Minibinder design against ribosomal RNA small subunit methyltransferase E from Rickettsiales

Target sequence: MKFSHLSRIYSTDSIAIGQTITIEGEDFHYLKSVIRLKLGATFRMFNENDGEFMLKITQIGRSSIIANVESLLRLPALQKDLTLAICVIKQDRMIEAIKAAVQIGVTRIVPVISERVQHRQNKRDKILKSIIQSTEQSERFKPAEFTEEITLKELCAMDDIEQIIWANETESEGVTIKNIKQIKGRPCVLIGCEGGFSDAEIQMLKSHDHVQSVSLGHSVLRAEIAAIYALSCTSMMRGVND

Starting binder: MSEKQKKRVEQFLKYQKILLRLIREYMKEEAEENGGKIDREKLEMYYKMFSDQFKIALELAKEND

Predicted starting complex, target first:
């Protein structure tokens, strides 16, 4: 892609050719101080409604950049539903999992509070910012949704998830993710905490027909690595553009 | 190669790169905490994960979907 080297800025505002846009705050700091763009430089701005545009800087001030919207680069693209349900872990590890999950193409991230989850003081604002940043560093248009924390029972009751692929450390190593015959249209990958689920939680998961238990082949994986491996396998098995 | 097969290859390569970067960072952290020593069992585990992912990609490349 000819423009893939240009920085990308997500904007919830409408974007149209011929507009003059004032960039302030964190985006201004990023463009001016971090990547150090100069007068006349170009960058991309995008959202899920309008698409992706090339902008050209016409003024650089003390607290703002002014740029013109010059051309449309890409129309918005549809993303197939892919949910990551992950038990809450320490914030730095959670953010690393989320950044990578966004790159894989996750459309929704569901933090799960299970019985054995240790208390974590994850700051929602930092997570939401990291989702936007990872979206900007990908070629996708829509940031992944980050839901409120829910219980495992609530996850199993969500009617917009057709399939839960549970990375189960107690599952037989011969029952791997490639044994899943069909990835359904709205799949969810479920990653438990490192202490595992309680016996009651395991029985609840096994009582639901849309929950499929698989082994990732090893019983000692960090949650964020397990998440990315399971997501990547699921996405490949679902196929390109299905 | 068909258009679908091209996109599958690109998808596989993208995911492999993401997973490798994440694993490499954790291996560096563990080596620093373990006096510079690499955990051989974990390295072999990660190698098997990549091998399994590659096998999945090969099977999908042979199936025309």
């Amino acid at each position: 892609m000819k423009f893939s080297h240009l920085s990308r800025i997500y904007s919830t505002d409408s974007i149209a050719i011929g507009q003059t846009i004032t960039i302030e705050g964190e985006d201004f700091h990023y463009l001016k101080s971090v990547i150090r763009l100069k007068l006349g430089a170009t960058f991309r701005m995008f959202n899920e409604n309008d698409g992706e545009f090339m902008l050209k800087i016409t003024q650089i001030g003390r607290s703002s950049i002014i740029a013109n919207v010059e051309s449309l680069l890409r129309l918005p693209a549809l993303q197939k539903d892919l949910t990551l349900a992950i038990c809450v872990i320490k914030q730095d590890r959670m953010i690393e999992a989320i950044k990578a999950a966004v790159q894989i193409g996750v459309t929704r991230i569901v933090p799960v509070i299970s019985e054995r989850v240790q208390h974590r003081q994850n700051k929602r604002d930092k997570i939401l910012k990291s989702i936007i940043q990872s979206t900007e560093q990908s070629e996708r248009f829509k940031p992944a949704e980050f839901t409120e924390e829910i219980t495992l029972k609530e996850l199993c009751a969500m009617d917009d998830i057709e399939q839960i692929i549970w990375a189960n450390e107690t599952e037989s190593e011969g029952v791997t993710i490639k044994n899943i015959k069909q990835i359904k249209g709205r799949p969810c990958v479920l990653i438990g905490c490192e202490g595992g689920f309680s016996d009651a939680e395991i029985q609840m998961l096994k009582s639901h027909d849309h929950v499929q238990s698989v082994s990732l082949g090893h019983s000692v994986l960090r949650a964020e690595i397990a998440a990315i491996y399971a997501l990547s396998c699921t996405s490949m098995m679902r196929g390109v553009n299905d | 190669m068909s258009e679908k097969q091209k996109k599958r290859v690109e998808q596989f390569l993208k995911y492999q790169k993401i997973l490798l970067r994440l694993i490499r960072e954790y291996m560096k952290e563990e080596a620093e905490e373990n006096g510079g020593k690499i955990d051989r069992e974990k390295l072999e585990m990660y190698y098997k994960m990549f091998s399994d992912q590659f096998k999945i990609a090969l099977e999908l490349a042979k199936e025309n979907d």

All structures and binding outcomes here were predicted by computer, not measured.

Step 1. Y15L replaced a tyrosine in the binder's first helix that lay against the target's Ile104, Ser232, Ser235 and Met236 and hydrogen-bonded to Ser235 and the Ile104 backbone. The mutant was predicted to bind more weakly than the starting design, which remained the parent. Leucine still touched Ile104, Ser232 and Met236, but its shorter side chain has no hydroxyl, and the lost hydrogen bonds probably contributed to the drop.

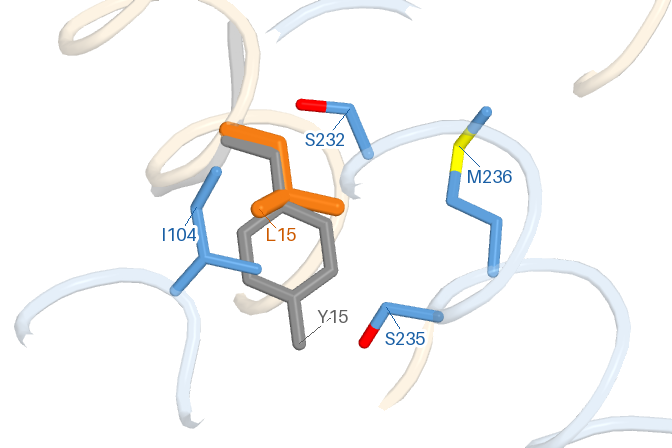
Y15L near Ile104, Ser232, Ser235 and Met236, with the old side chain in gray, the new one in orange and target residues in blue. Throughout, dashed lines are the polar contacts of just the one model drawn; the description keeps to bonds found in a majority of the models.

Step 2. Q53L, in the second helix, removed a glutamine that hydrogen-bonded to the target's Ser232 and touched Met236. It ranked better and became the parent. Leu53 nestled against Tyr229, Ser232, Cys233 and Met236, suggesting that this largely nonpolar patch prefers a hydrocarbon to an amide. Elsewhere, binder Asp52 gained a salt bridge to the target's Lys178, while binder Tyr15 lost its bond to the Ile104 backbone.

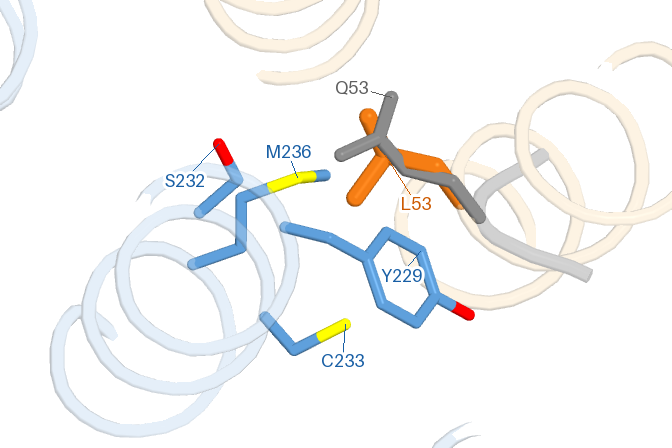
Q53L with the target's Tyr229, Ser232, Cys233 and Met236.

Step 3. Q11M and K14H were made together in the first helix, where Gln11 touched the target's Met236 and Lys14 hydrogen-bonded to the backbone of Gln103. The pair was expected to reduce affinity and was dropped. Met11 and His14 kept those same contacts, although binder Leu22 no longer reached the target's Glu96. The contacts offered little explanation, and neither mutation could be singled out.

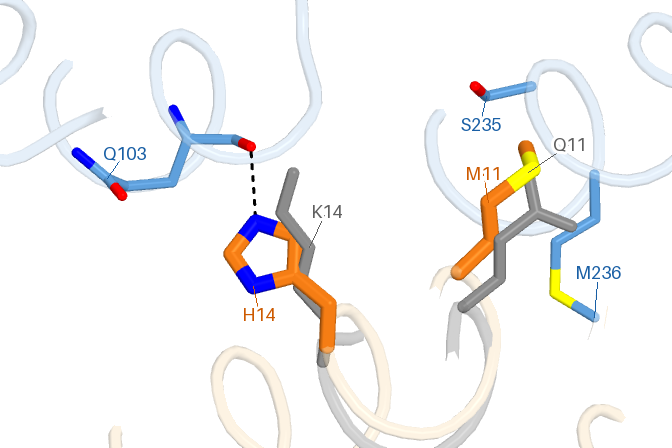
Q11M and K14H with the target's Gln103, Ser235 and Met236.

Step 4. Y26D replaced a first-helix tyrosine resting on the target's Arg222 and Ile225, and K48D replaced a second-helix lysine with no stable target contact. The ranking was essentially unchanged, so the parent stayed. Asp26 kept both neighbors and added a salt bridge to Arg222, while Asp48 only grazed His218. Either both mutations mattered little or their effects canceled.

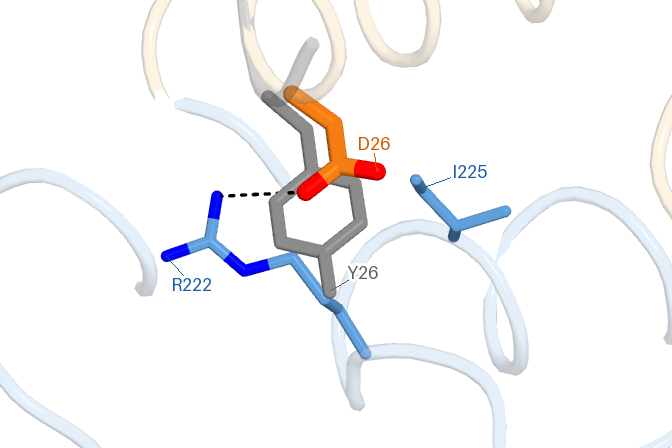
Y26D beside the target's Arg222 and Ile225.

Step 5. M49L altered a second-helix methionine that sat against the target's Leu221, Ile225 and Tyr229. Predicted binding stayed about level, and the mutation was not kept. Leu49 retained Leu221 and Tyr229 and traded Ile225 for His218. The two side chains are similar in size and nonpolar character, which probably made them interchangeable here.

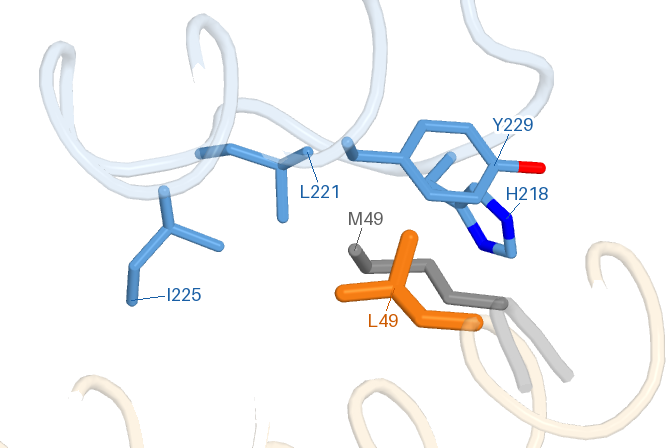
M49L among the target's His218, Leu221, Ile225 and Tyr229.

Step 6. K14T shortened the lysine that hydrogen-bonded to the target's Gln103 backbone. This design ranked worse than the parent and was set aside. Thr14 made no lasting contact, probably for lack of reach, and new hydrogen bonds from binder Tyr15 and Tyr26 did not compensate. As in step 3, binder Leu22 also left the target's Glu96. Since His14 had kept the Gln103 bond in a design that also ranked worse, that bond may be only part of what lysine offered.

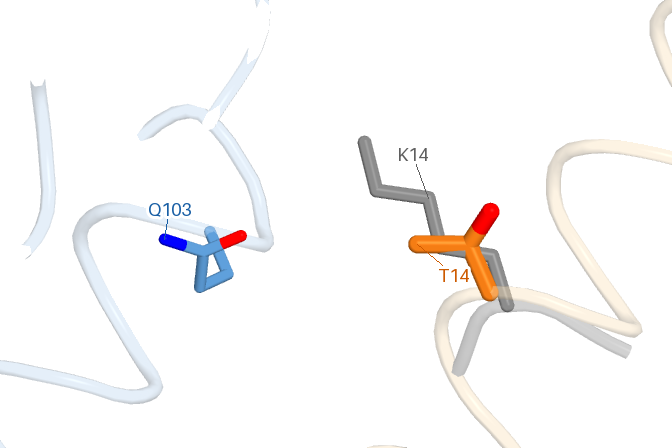
K14T near the target's Gln103.

Step 7. L19A trimmed a first-helix leucine in contact with the target's Ile228 and Tyr229. The mutant ranked about the same, leaving the parent in place. Ala19 only brushed Ile228, and several other nonpolar contacts disappeared. Meanwhile, binder Tyr26 gained a hydrogen bond to the target's Glu224 and binder Glu30 a salt bridge to Arg222, which may have offset the lost packing.

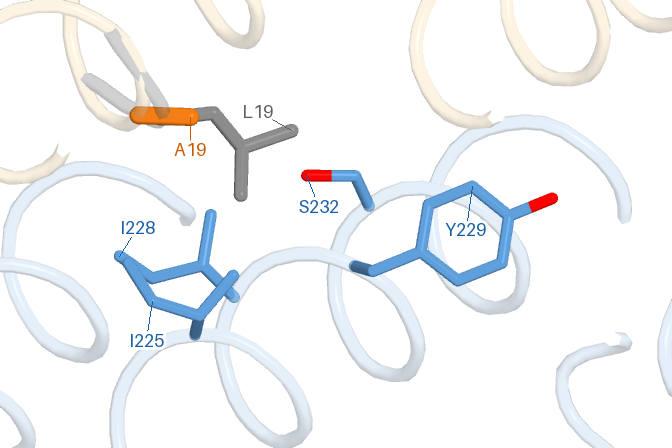
L19A with the target's Ile225, Ile228, Tyr229 and Ser232.

Step 8. Y15M, K55E and L60K were combined. Tyr15 occupied its site between the target's Ile104 and Met236, hydrogen-bonded to Ser235; in the second helix, Lys55 had no regular partner and Leu60 touched Met236. The combination was predicted to bind more weakly and was discarded. Met15 kept the packing without the hydrogen bond, Glu55 formed a salt bridge with Lys178, and Lys60 lay against Met237 and bonded to its backbone. Given step 1, losing the tyrosine was a plausible cause, though this step did not isolate it.

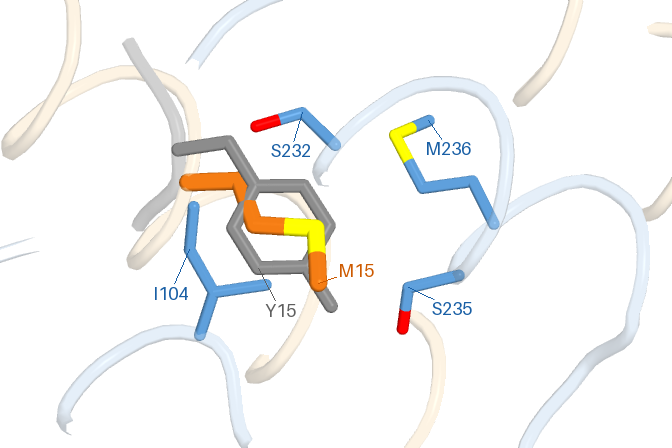
Y15M with the target's Ile104, Ser232, Ser235 and Met236.

Step 9. Q11E, E29R and L60A changed two residues that touched the target's Met236, Gln11 and Leu60, along with first-helix Glu29, which formed salt bridges to Arg93 and Arg222. Affinity was expected to stay much the same, and none was carried forward. Glu11 and Ala60 made only marginal contacts, but binder Ala57 now met Met236. Arg29 paired with the target's Glu96 while sitting near the like-charged Arg222, so gains and losses may have balanced.

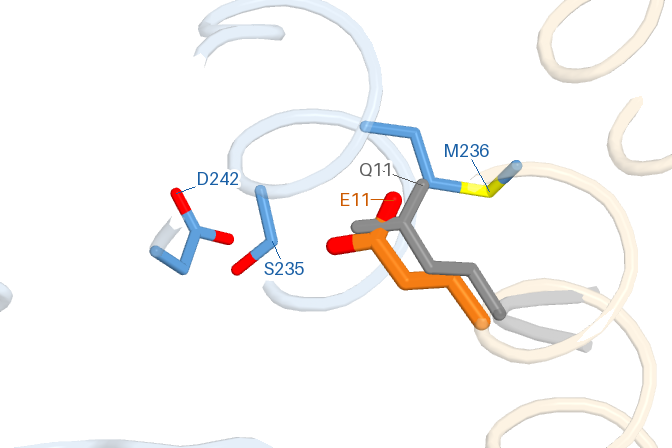
Q11E near the target's Ser235, Met236 and Asp242.

Step 10. L19R put a charge in place of the leucine on the target's Ile228 and Tyr229, and E29D shortened the glutamate paired with Arg93 and Arg222. The result ranked far worse and was rejected. The binder could not be placed reliably on the target, so no new contacts could be assigned. Arg19 was the likelier cause, because a nonpolar site that tolerated alanine could still exclude a bulky cation, but neither mutation was tested alone.

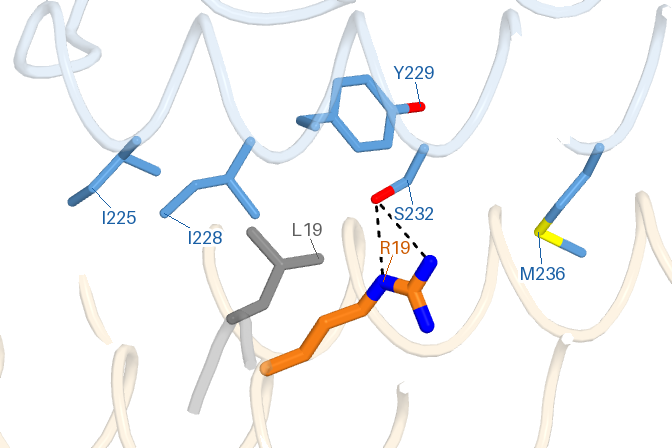
L19R with the target's Ile225, Ile228, Tyr229, Ser232 and Met236.

Step 11. Y26D and L60K were paired, replacing the tyrosine on the target's Arg222 and Ile225 and the leucine on Met236. Predicted to bind more tightly, this design became the parent. Asp26 again formed a salt bridge with Arg222, and Lys60 again packed against Met237 and hydrogen-bonded to its backbone. These polar contacts at opposite ends of the interface plausibly helped, but the credit could not be divided. In steps 4 and 8, each mutation had brought no net gain alongside other changes.

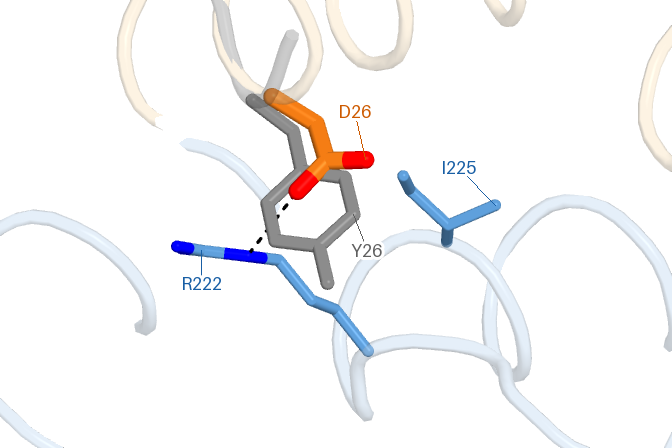
Y26D with the target's Arg222 and Ile225.

Step 12. Y15L, I23V and I56Q changed the tyrosine bonded to the target's Ser235, a first-helix isoleucine on Ile225, and a second-helix isoleucine against Lys178, Cys233, Met236 and Met237. Together they were expected to reduce affinity sharply, and the parent was retained. Leu15 touched only Ile104, Val23 hardly reached Ile225, and Gln56 lost Cys233 and Met237. Binder Arg8 and Lys14 also lost their hydrogen bonds to the target backbone. Thinner packing along both helices probably explained the size of the fall.

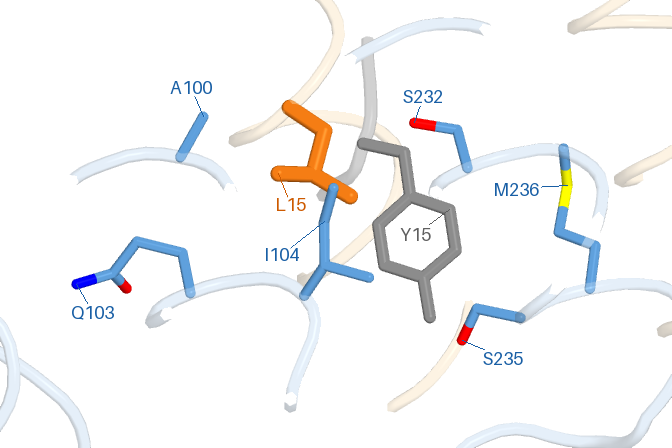
Y15L with the target's Ala100, Gln103, Ile104, Ser232, Ser235 and Met236.

Step 13. Y15M alone replaced the tyrosine that contacted the target's Ile104, Ser232 and Met236 and hydrogen-bonded to Ser235. It ranked worse and was not adopted. Met15 preserved the other contacts but lost Ser235 entirely. Like leucine, methionine could apparently supply nonpolar surface without fully replacing the ring and hydroxyl.

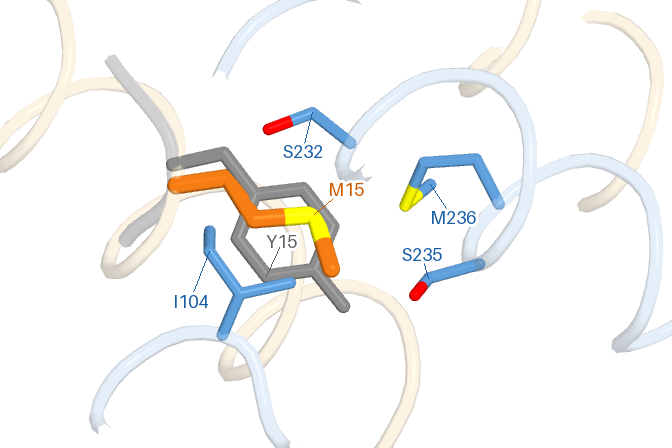
Y15M among the target's Ile104, Ser232, Ser235 and Met236.

Step 14. E59D shortened a second-helix glutamate that had no persistent contact with the target. No real change in binding was predicted, and the parent stood. Asp59 likewise found no partner, as might be expected for a swap that preserved charge outside the contact surface.

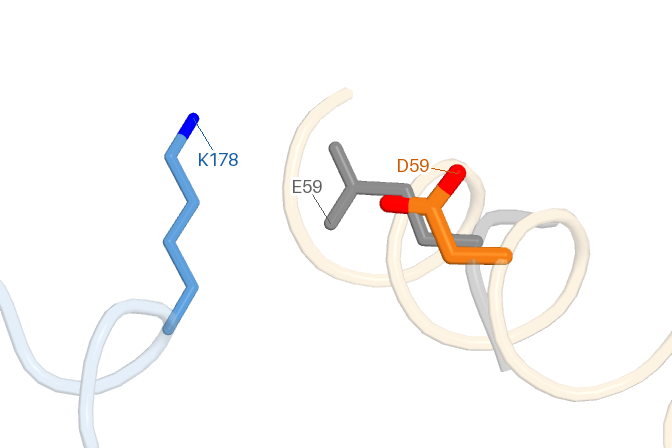
E59D and the target's Lys178.

Step 15. R8Y, Y15M and E30S all fell in the first helix. Arg8 touched the target's Val240 and hydrogen-bonded to the Met236 backbone, Tyr15 held its site by Ser235, and Glu30 had no stable partner. The triple mutant was predicted to bind more tightly and replaced the parent. Tyr8 lay across Met236, Gly239 and Val240 and bonded to the Val240 backbone, Met15 made the same contacts as in step 13, and Ser30 stayed clear of the target. Because Y15M alone had ranked worse on this same parent, the gain evidently depended on R8Y, E30S or both. The broader packing of Tyr8 made it the likelier source.

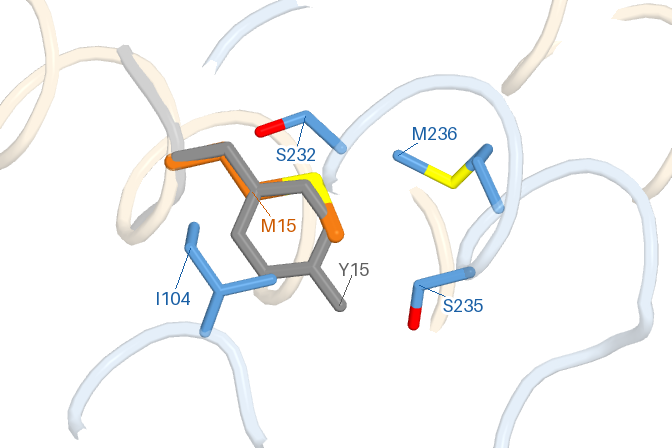
Y15M beside the target's Ile104, Ser232, Ser235 and Met236.

The best design overall came from step 15 and carried R8Y, Y15M, Y26D, E30S, Q53L and L60K. It ranked far better than the starting binder, and its interface was modeled with confidence.

Final binder: MSEKQKKYVEQFLKMQKILLRLIREDMKESAEENGGKIDREKLEMYYKMFSDLFKIALEKAKEND

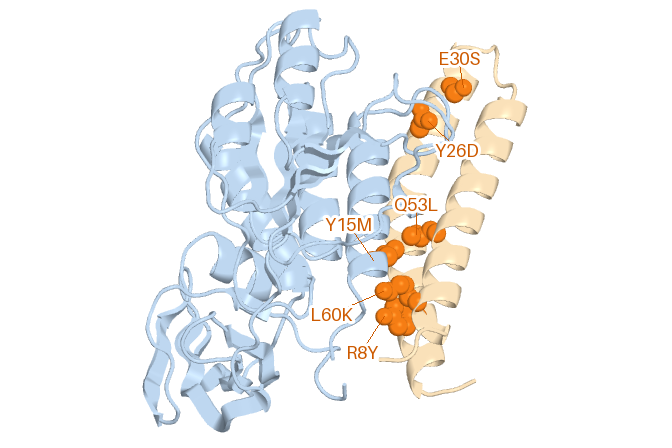
The final complex, with the target in pale blue, the binder in pale orange and side chains that differ from the start as orange spheres.

For this target, the predictions favored a nonpolar binder surface covering the helix from Ile225 to Met237, along with nearby Ile104. Binder positions 15, 18, 19, 22, 49, 53 and 56 formed that core. Leucine was preferred to glutamine at 53, methionine or leucine suited 49, and alanine was tolerated at 19. At 15, tyrosine outranked leucine and methionine in single mutants, so restoring it in the final design would be worth testing.

Around the core, the predictions favored lysine at 14, by the target's Gln103. The better combinations also placed tyrosine at 8 against Val240, aspartate at 26 opposite Arg222, and lysine at 60 by the Met237 backbone, though none of these was isolated. The changes to avoid were shortening Lys14 to threonine, probably putting a bulky charge at 19, and making 15, 23 and 56 smaller or more polar all at once.